The target is the PRC barrel domain of ribosome maturation factor RimM from Marinomonas sp.

Target sequence: EGDYYWSQLEGLRVITKEGVLLGKVSQLMETGANDVIVVRACEGSFDREERLIPYAPGTYVLNIDLEQQEMVVDWDPEF

Starting minibinder sequence: QPPKRVKIIVTFKSGATAFVDSEFDPDEGEFRATSFTFENGTEDEFIEFVIAVNRAMRRLRESGEVEDGAVVEVNLNN

All structures and effects on binding described here are computed predictions, not measurements.

## Design 1: Phe46→Val

Binder Phe46, in the first helix, rests against the target's Thr31, Ala33, Asn34, Val36 and Pro54. With valine there, the design is expected to bind about as well as the starting sequence, which remains the incumbent, the best so far. Val46 reaches only target Thr31. The ring may be dispensable, or a new salt bridge from binder Glu28 to target Arg48 may compensate.

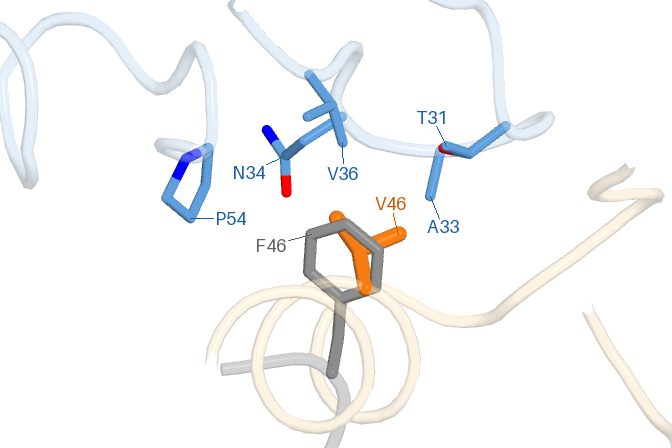
Phe46→Val, with the old side chain gray, the new one orange, and target residues including Thr31, Val36 and Pro54 blue. Dashes in these pictures mark polar contacts in a single prediction; the text goes by what most predictions agree on, which may be fewer bonds.

## Design 2: Arg55→Tyr

Further along the binder's helix, Arg55 hydrogen-bonds to the backbone of target Glu78. Predicted binding is essentially unchanged by tyrosine, and the incumbent stays. Tyr55 finds no steady partner, suggesting that the lost bond matters little by itself.

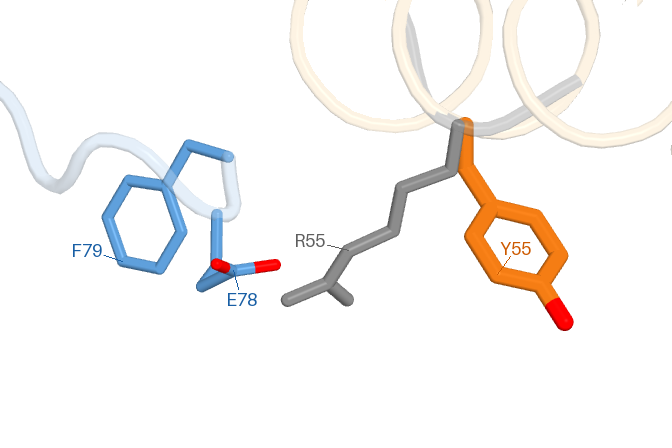
Arg55→Tyr beside target Glu78 and Phe79.

## Design 3: Met57→Lys

Met57, also in the binder's helix, only grazes target Glu50 and Leu52. The lysine variant is expected to be a comparable binder and is not kept. Lys57 forms a salt bridge with target Glu50, but such pairs often gain little over leaving both charges in water.

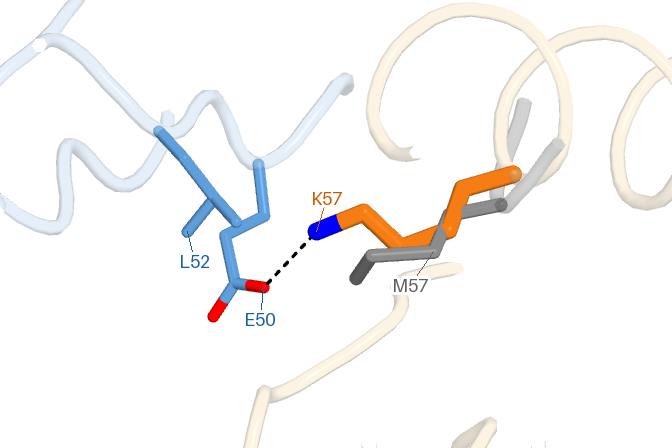
Met57→Lys near target Glu50 and Leu52.

## Design 4: Phe36→Trp

On the binder's third strand, Phe36 lies against target Met29, Thr31, Val36 and Leu52. Tryptophan is expected to make neither a stronger nor a weaker binder, so the incumbent stands. Trp36 hydrogen-bonds to target Thr31, while binder Phe38 loses its backbone bond to that residue, plausibly an even trade.

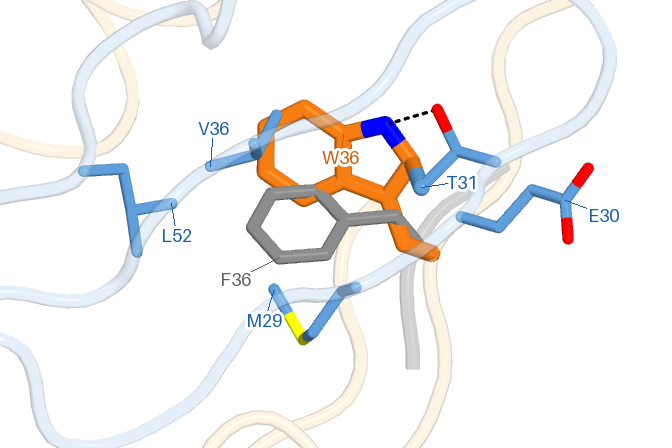
Phe36→Trp with target Met29, Thr31, Val36 and Leu52.

## Design 5: Arg58→Gln

The binder's helical Arg58 touches target Glu49, sits near the like-charged Arg51, and hydrogen-bonds to the target backbone at Glu78 and Phe79. This design is expected to be a weaker binder and is set aside. Gln58 keeps only the Glu49 contact, and binder Arg55 also lets go of target Glu78. The shorter, neutral side chain probably cannot hold the end of the target chain as arginine does.

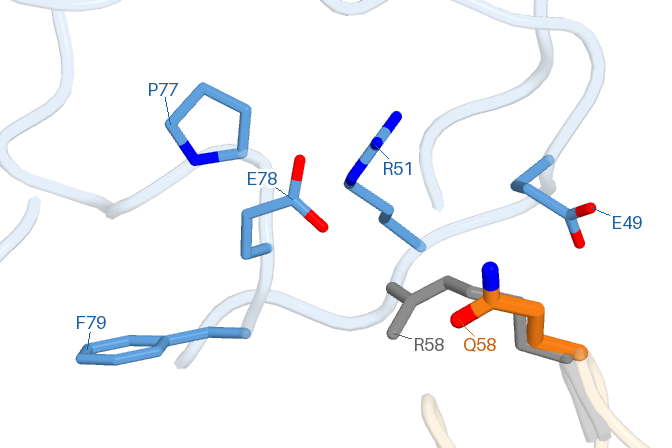
Arg58→Gln among target Glu49, Arg51, Glu78 and Phe79.

## Design 6: Phe38→Leu/Val53→Ile/Arg61→Tyr

Phe38, in a binder loop, pairs its backbone with target Thr31 and touches Ala33. In the binder's helix, Val53 meets target Leu52, while Arg61 contacts target Arg48 and forms a salt bridge with Glu49. A slightly weaker binder is expected, leaving the incumbent in place.

Leu38 keeps the backbone bond but loses target Ala33, and Ile53 and Tyr61 only skim the target. Binder Arg58 now pairs with target Glu49. Looser packing may explain the dip, but no single mutation can be blamed.

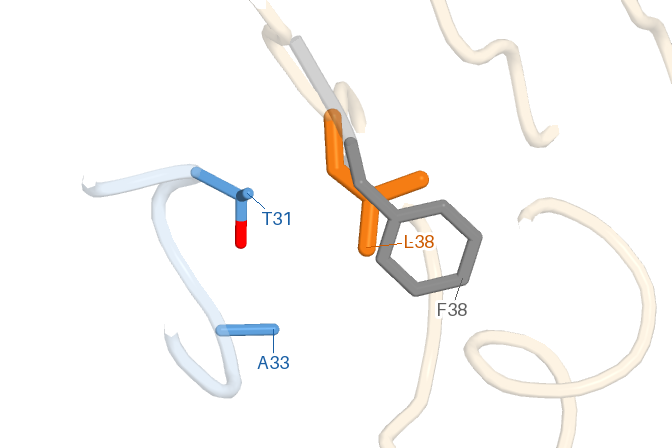
Phe38→Leu next to target Thr31 and Ala33.

## Design 7: Phe36→Pro

This mutation replaces the binder's strand residue whose ring covers target Met29, Thr31, Val36 and Leu52. The result is expected to be a stronger binder and becomes the incumbent. Pro36 touches just Met29 and Thr31, while binder Phe38 gains a backbone-to-backbone hydrogen bond with target Ala33. Proline restricts the backbone and may settle the neighboring loop against the target, although the new bond need not be the cause of the gain.

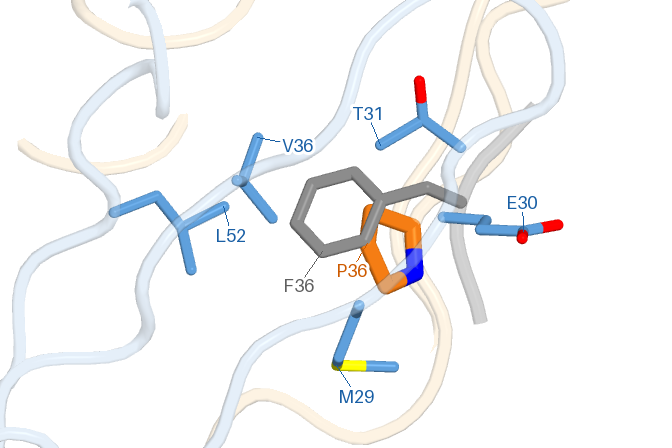
Phe36→Pro with target Met29, Thr31, Val36 and Leu52.

## Design 8: Glu62→Leu

Glu62, in the binder's helix, sits close to another negative charge, target Glu49. Leucine is expected to give a stronger binder, and it joins Pro36 in the incumbent. Leu62 hardly contacts Glu49, so the benefit probably comes from removing repulsion rather than adding packing.

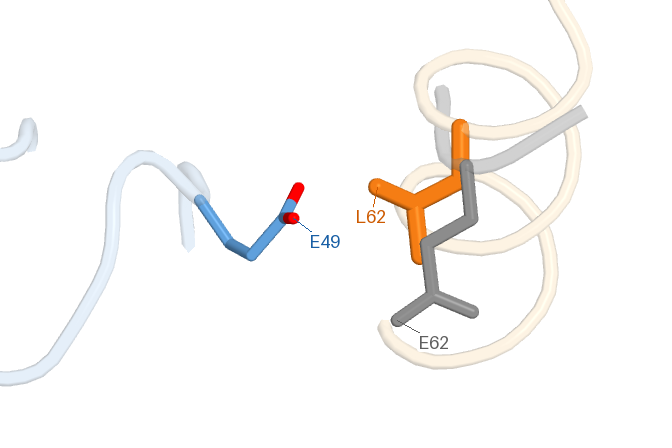
Glu62→Leu near target Glu49.

## Design 9: Ile51→Val

From the helix, binder Ile51 leans on target Trp75 and Phe79. Shortening it leaves expected binding about the same, and the incumbent is retained. Val51 still reaches both rings, so the extra carbon appears unnecessary.

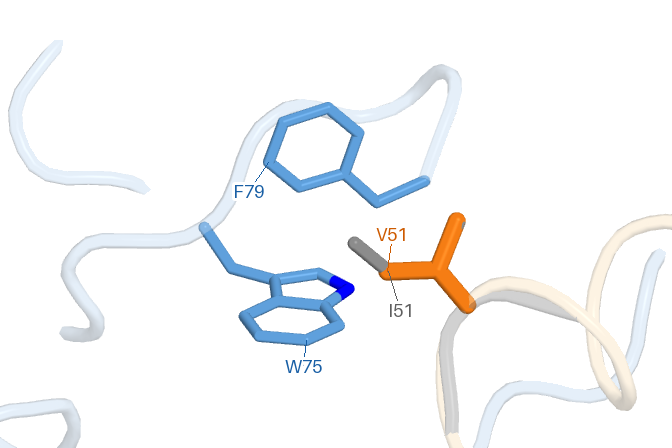
Ile51→Val beside target Trp75 and Phe79.

## Design 10: Val53→Thr

In the incumbent, helical Val53 only brushes target Leu52. No appreciable change in binding is predicted, and valine stays. The similarly sized Thr53 sits more firmly against Leu52, but binder Ala33 loses its contact there, so the shifts may cancel.

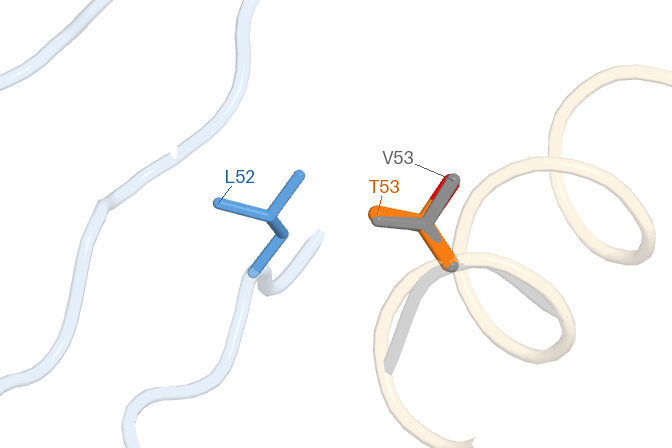
Val53→Thr beside target Leu52.

## Design 11: Phe31→Met/Thr34→Ile/Ile47→Val

On the binder's third strand, Phe31 and Thr34 lightly touch target Glu50 and Met29, respectively. Its helical Ile47 contacts target Pro54 and Tyr60. Together the mutations are expected to yield a stronger binder, and all three pass into the incumbent.

Met31 and Ile34 remain marginal contacts, while Val47 keeps target Tyr60 and exchanges Pro54 for Trp75. A better fit against these aromatic residues is possible, but the contacts do not establish which mutation helps.

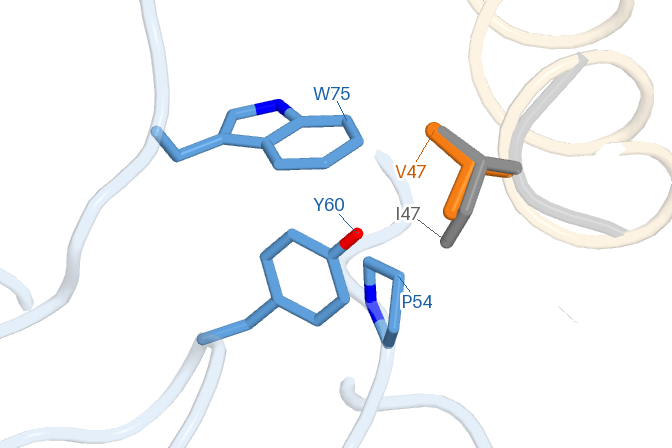
Ile47→Val among target Pro54, Tyr60 and Trp75.

## Design 12: Glu30→Gln/Phe46→Tyr/Val53→Ser

Binder Glu30, on the third strand, now has a salt bridge with target Arg48. In the helix, Phe46 contacts target Asn34, Val36 and Pro54, and Val53 grazes target Leu52. This combination is expected to bind much like the incumbent and is not adopted.

Gln30 hydrogen-bonds to the target backbone at Arg48, and Tyr46 does so at Asn34 and Asp35 while keeping the ring's contacts. Ser53 stays peripheral. The new bonds may merely repay the lost salt bridge and the cost of taking polar groups out of water.

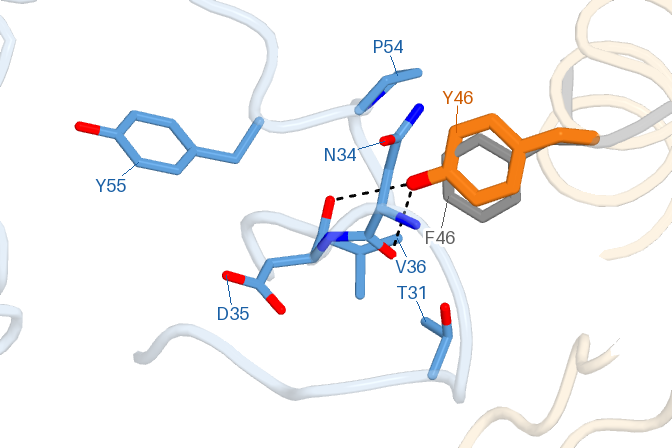
Phe46→Tyr with target Asn34, Asp35, Val36 and Pro54.

## Design 13: Pro36→Phe/Glu43→Asp/Asn75→Glu

Binder Pro36 touches target Met29 and Thr31, whereas Glu43 in the binder's helix and Asn75 on its fourth strand have no steady target partner. Expected binding is about level, and the incumbent keeps its proline.

Phe36 contacts target Thr31 and Leu52, Asp43 skims target Ala33 and Asn34, and Glu75 stays uninvolved. The backbone bond between binder Phe38 and target Ala33 disappears. New packing against that alanine or the accompanying mutations may compensate, so proline's advantage may depend on context.

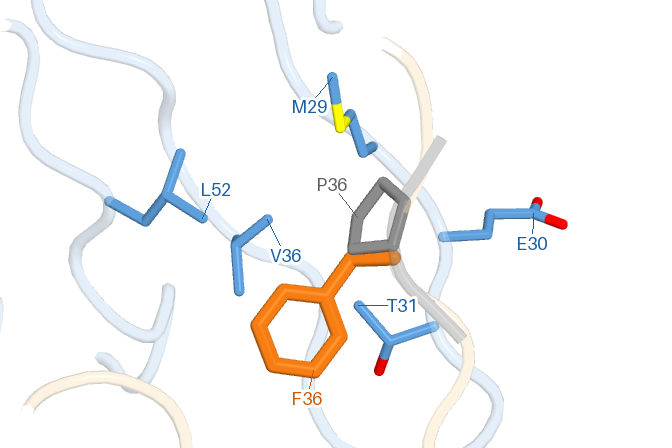
Pro36→Phe with target Met29, Thr31, Val36 and Leu52.

## Design 14: Arg32→Asp

Arg32, on the binder's third strand, forms a salt bridge with target Glu50 while lying against the positive target Arg40. Reversing the charge is expected to give a similar binder, so the incumbent holds. Asp32 pairs with Arg40 but sits near Glu50, apparently just swapping attraction and repulsion.

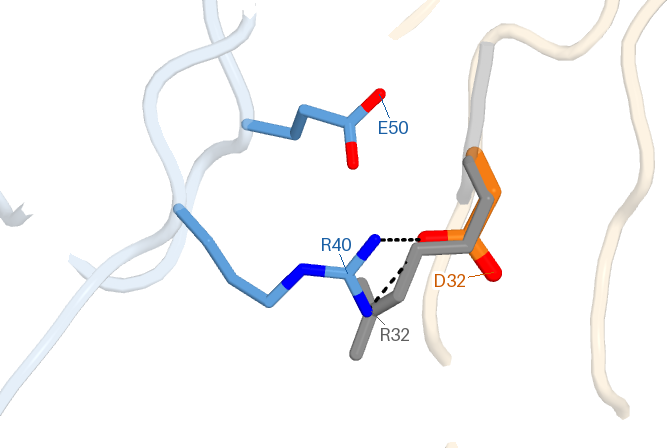
Arg32→Asp near target Arg40 and Glu50.

## Design 15: Ile34→Lys

Binder Ile34, on the same strand, makes glancing contact with target Met29. Lysine has little effect on predicted binding and is not carried forward. Its contact with Met29 is just as faint, which suggests a tolerant position at the rim.

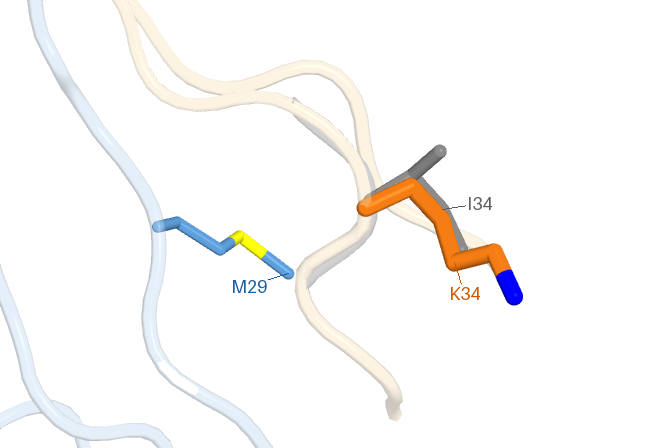
Ile34→Lys beside target Met29.

## What the predictions favor

The best overall is design 11, which carries Phe31→Met/Thr34→Ile/Phe36→Pro/Ile47→Val/Glu62→Leu and has a confidently predicted interface. It is expected to be a far stronger binder than the starting sequence.

Final sequence: QPPKRVKIIVTFKSGATAFVDSEFDPDEGEMRAISPTFENGTEDEFVEFVIAVNRAMRRLRLSGEVEDGAVVEVNLNN

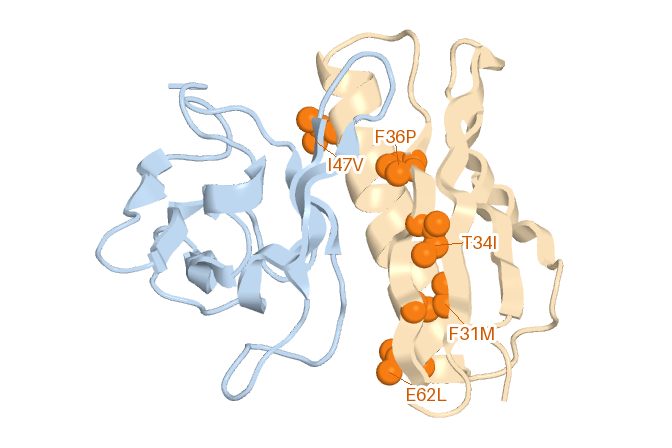
The final complex, with the target pale blue, the binder pale orange, and side chains that differ from the start as orange spheres.

The predictions favor a hydrophobic helix face, with binder Phe46, Val47, Val50 and Ile51 covering the target's Val36, Leu52, Pro54, Tyr60, Trp75 and Phe79. Small branched side chains suffice at 47 and 51, and 46 tolerates some variation. Hydrogen bonds to the target backbone flank this face: binder Phe38 to Thr31 and Ala33, binder Ala33 to Glu50, binder Asn54 to Leu52, and binder Arg58 to Glu78. Proline suits binder position 36, at least in some sequence contexts.

Near target Glu49, the favored binder has arginine at 58, an uncharged residue such as leucine at 62 and, less certainly, arginine at 61. The choices to avoid are glutamine at 58 and a negative charge at 62. New salt bridges from binder positions 32 and 57, or a larger ring at 36, bring no predicted gain.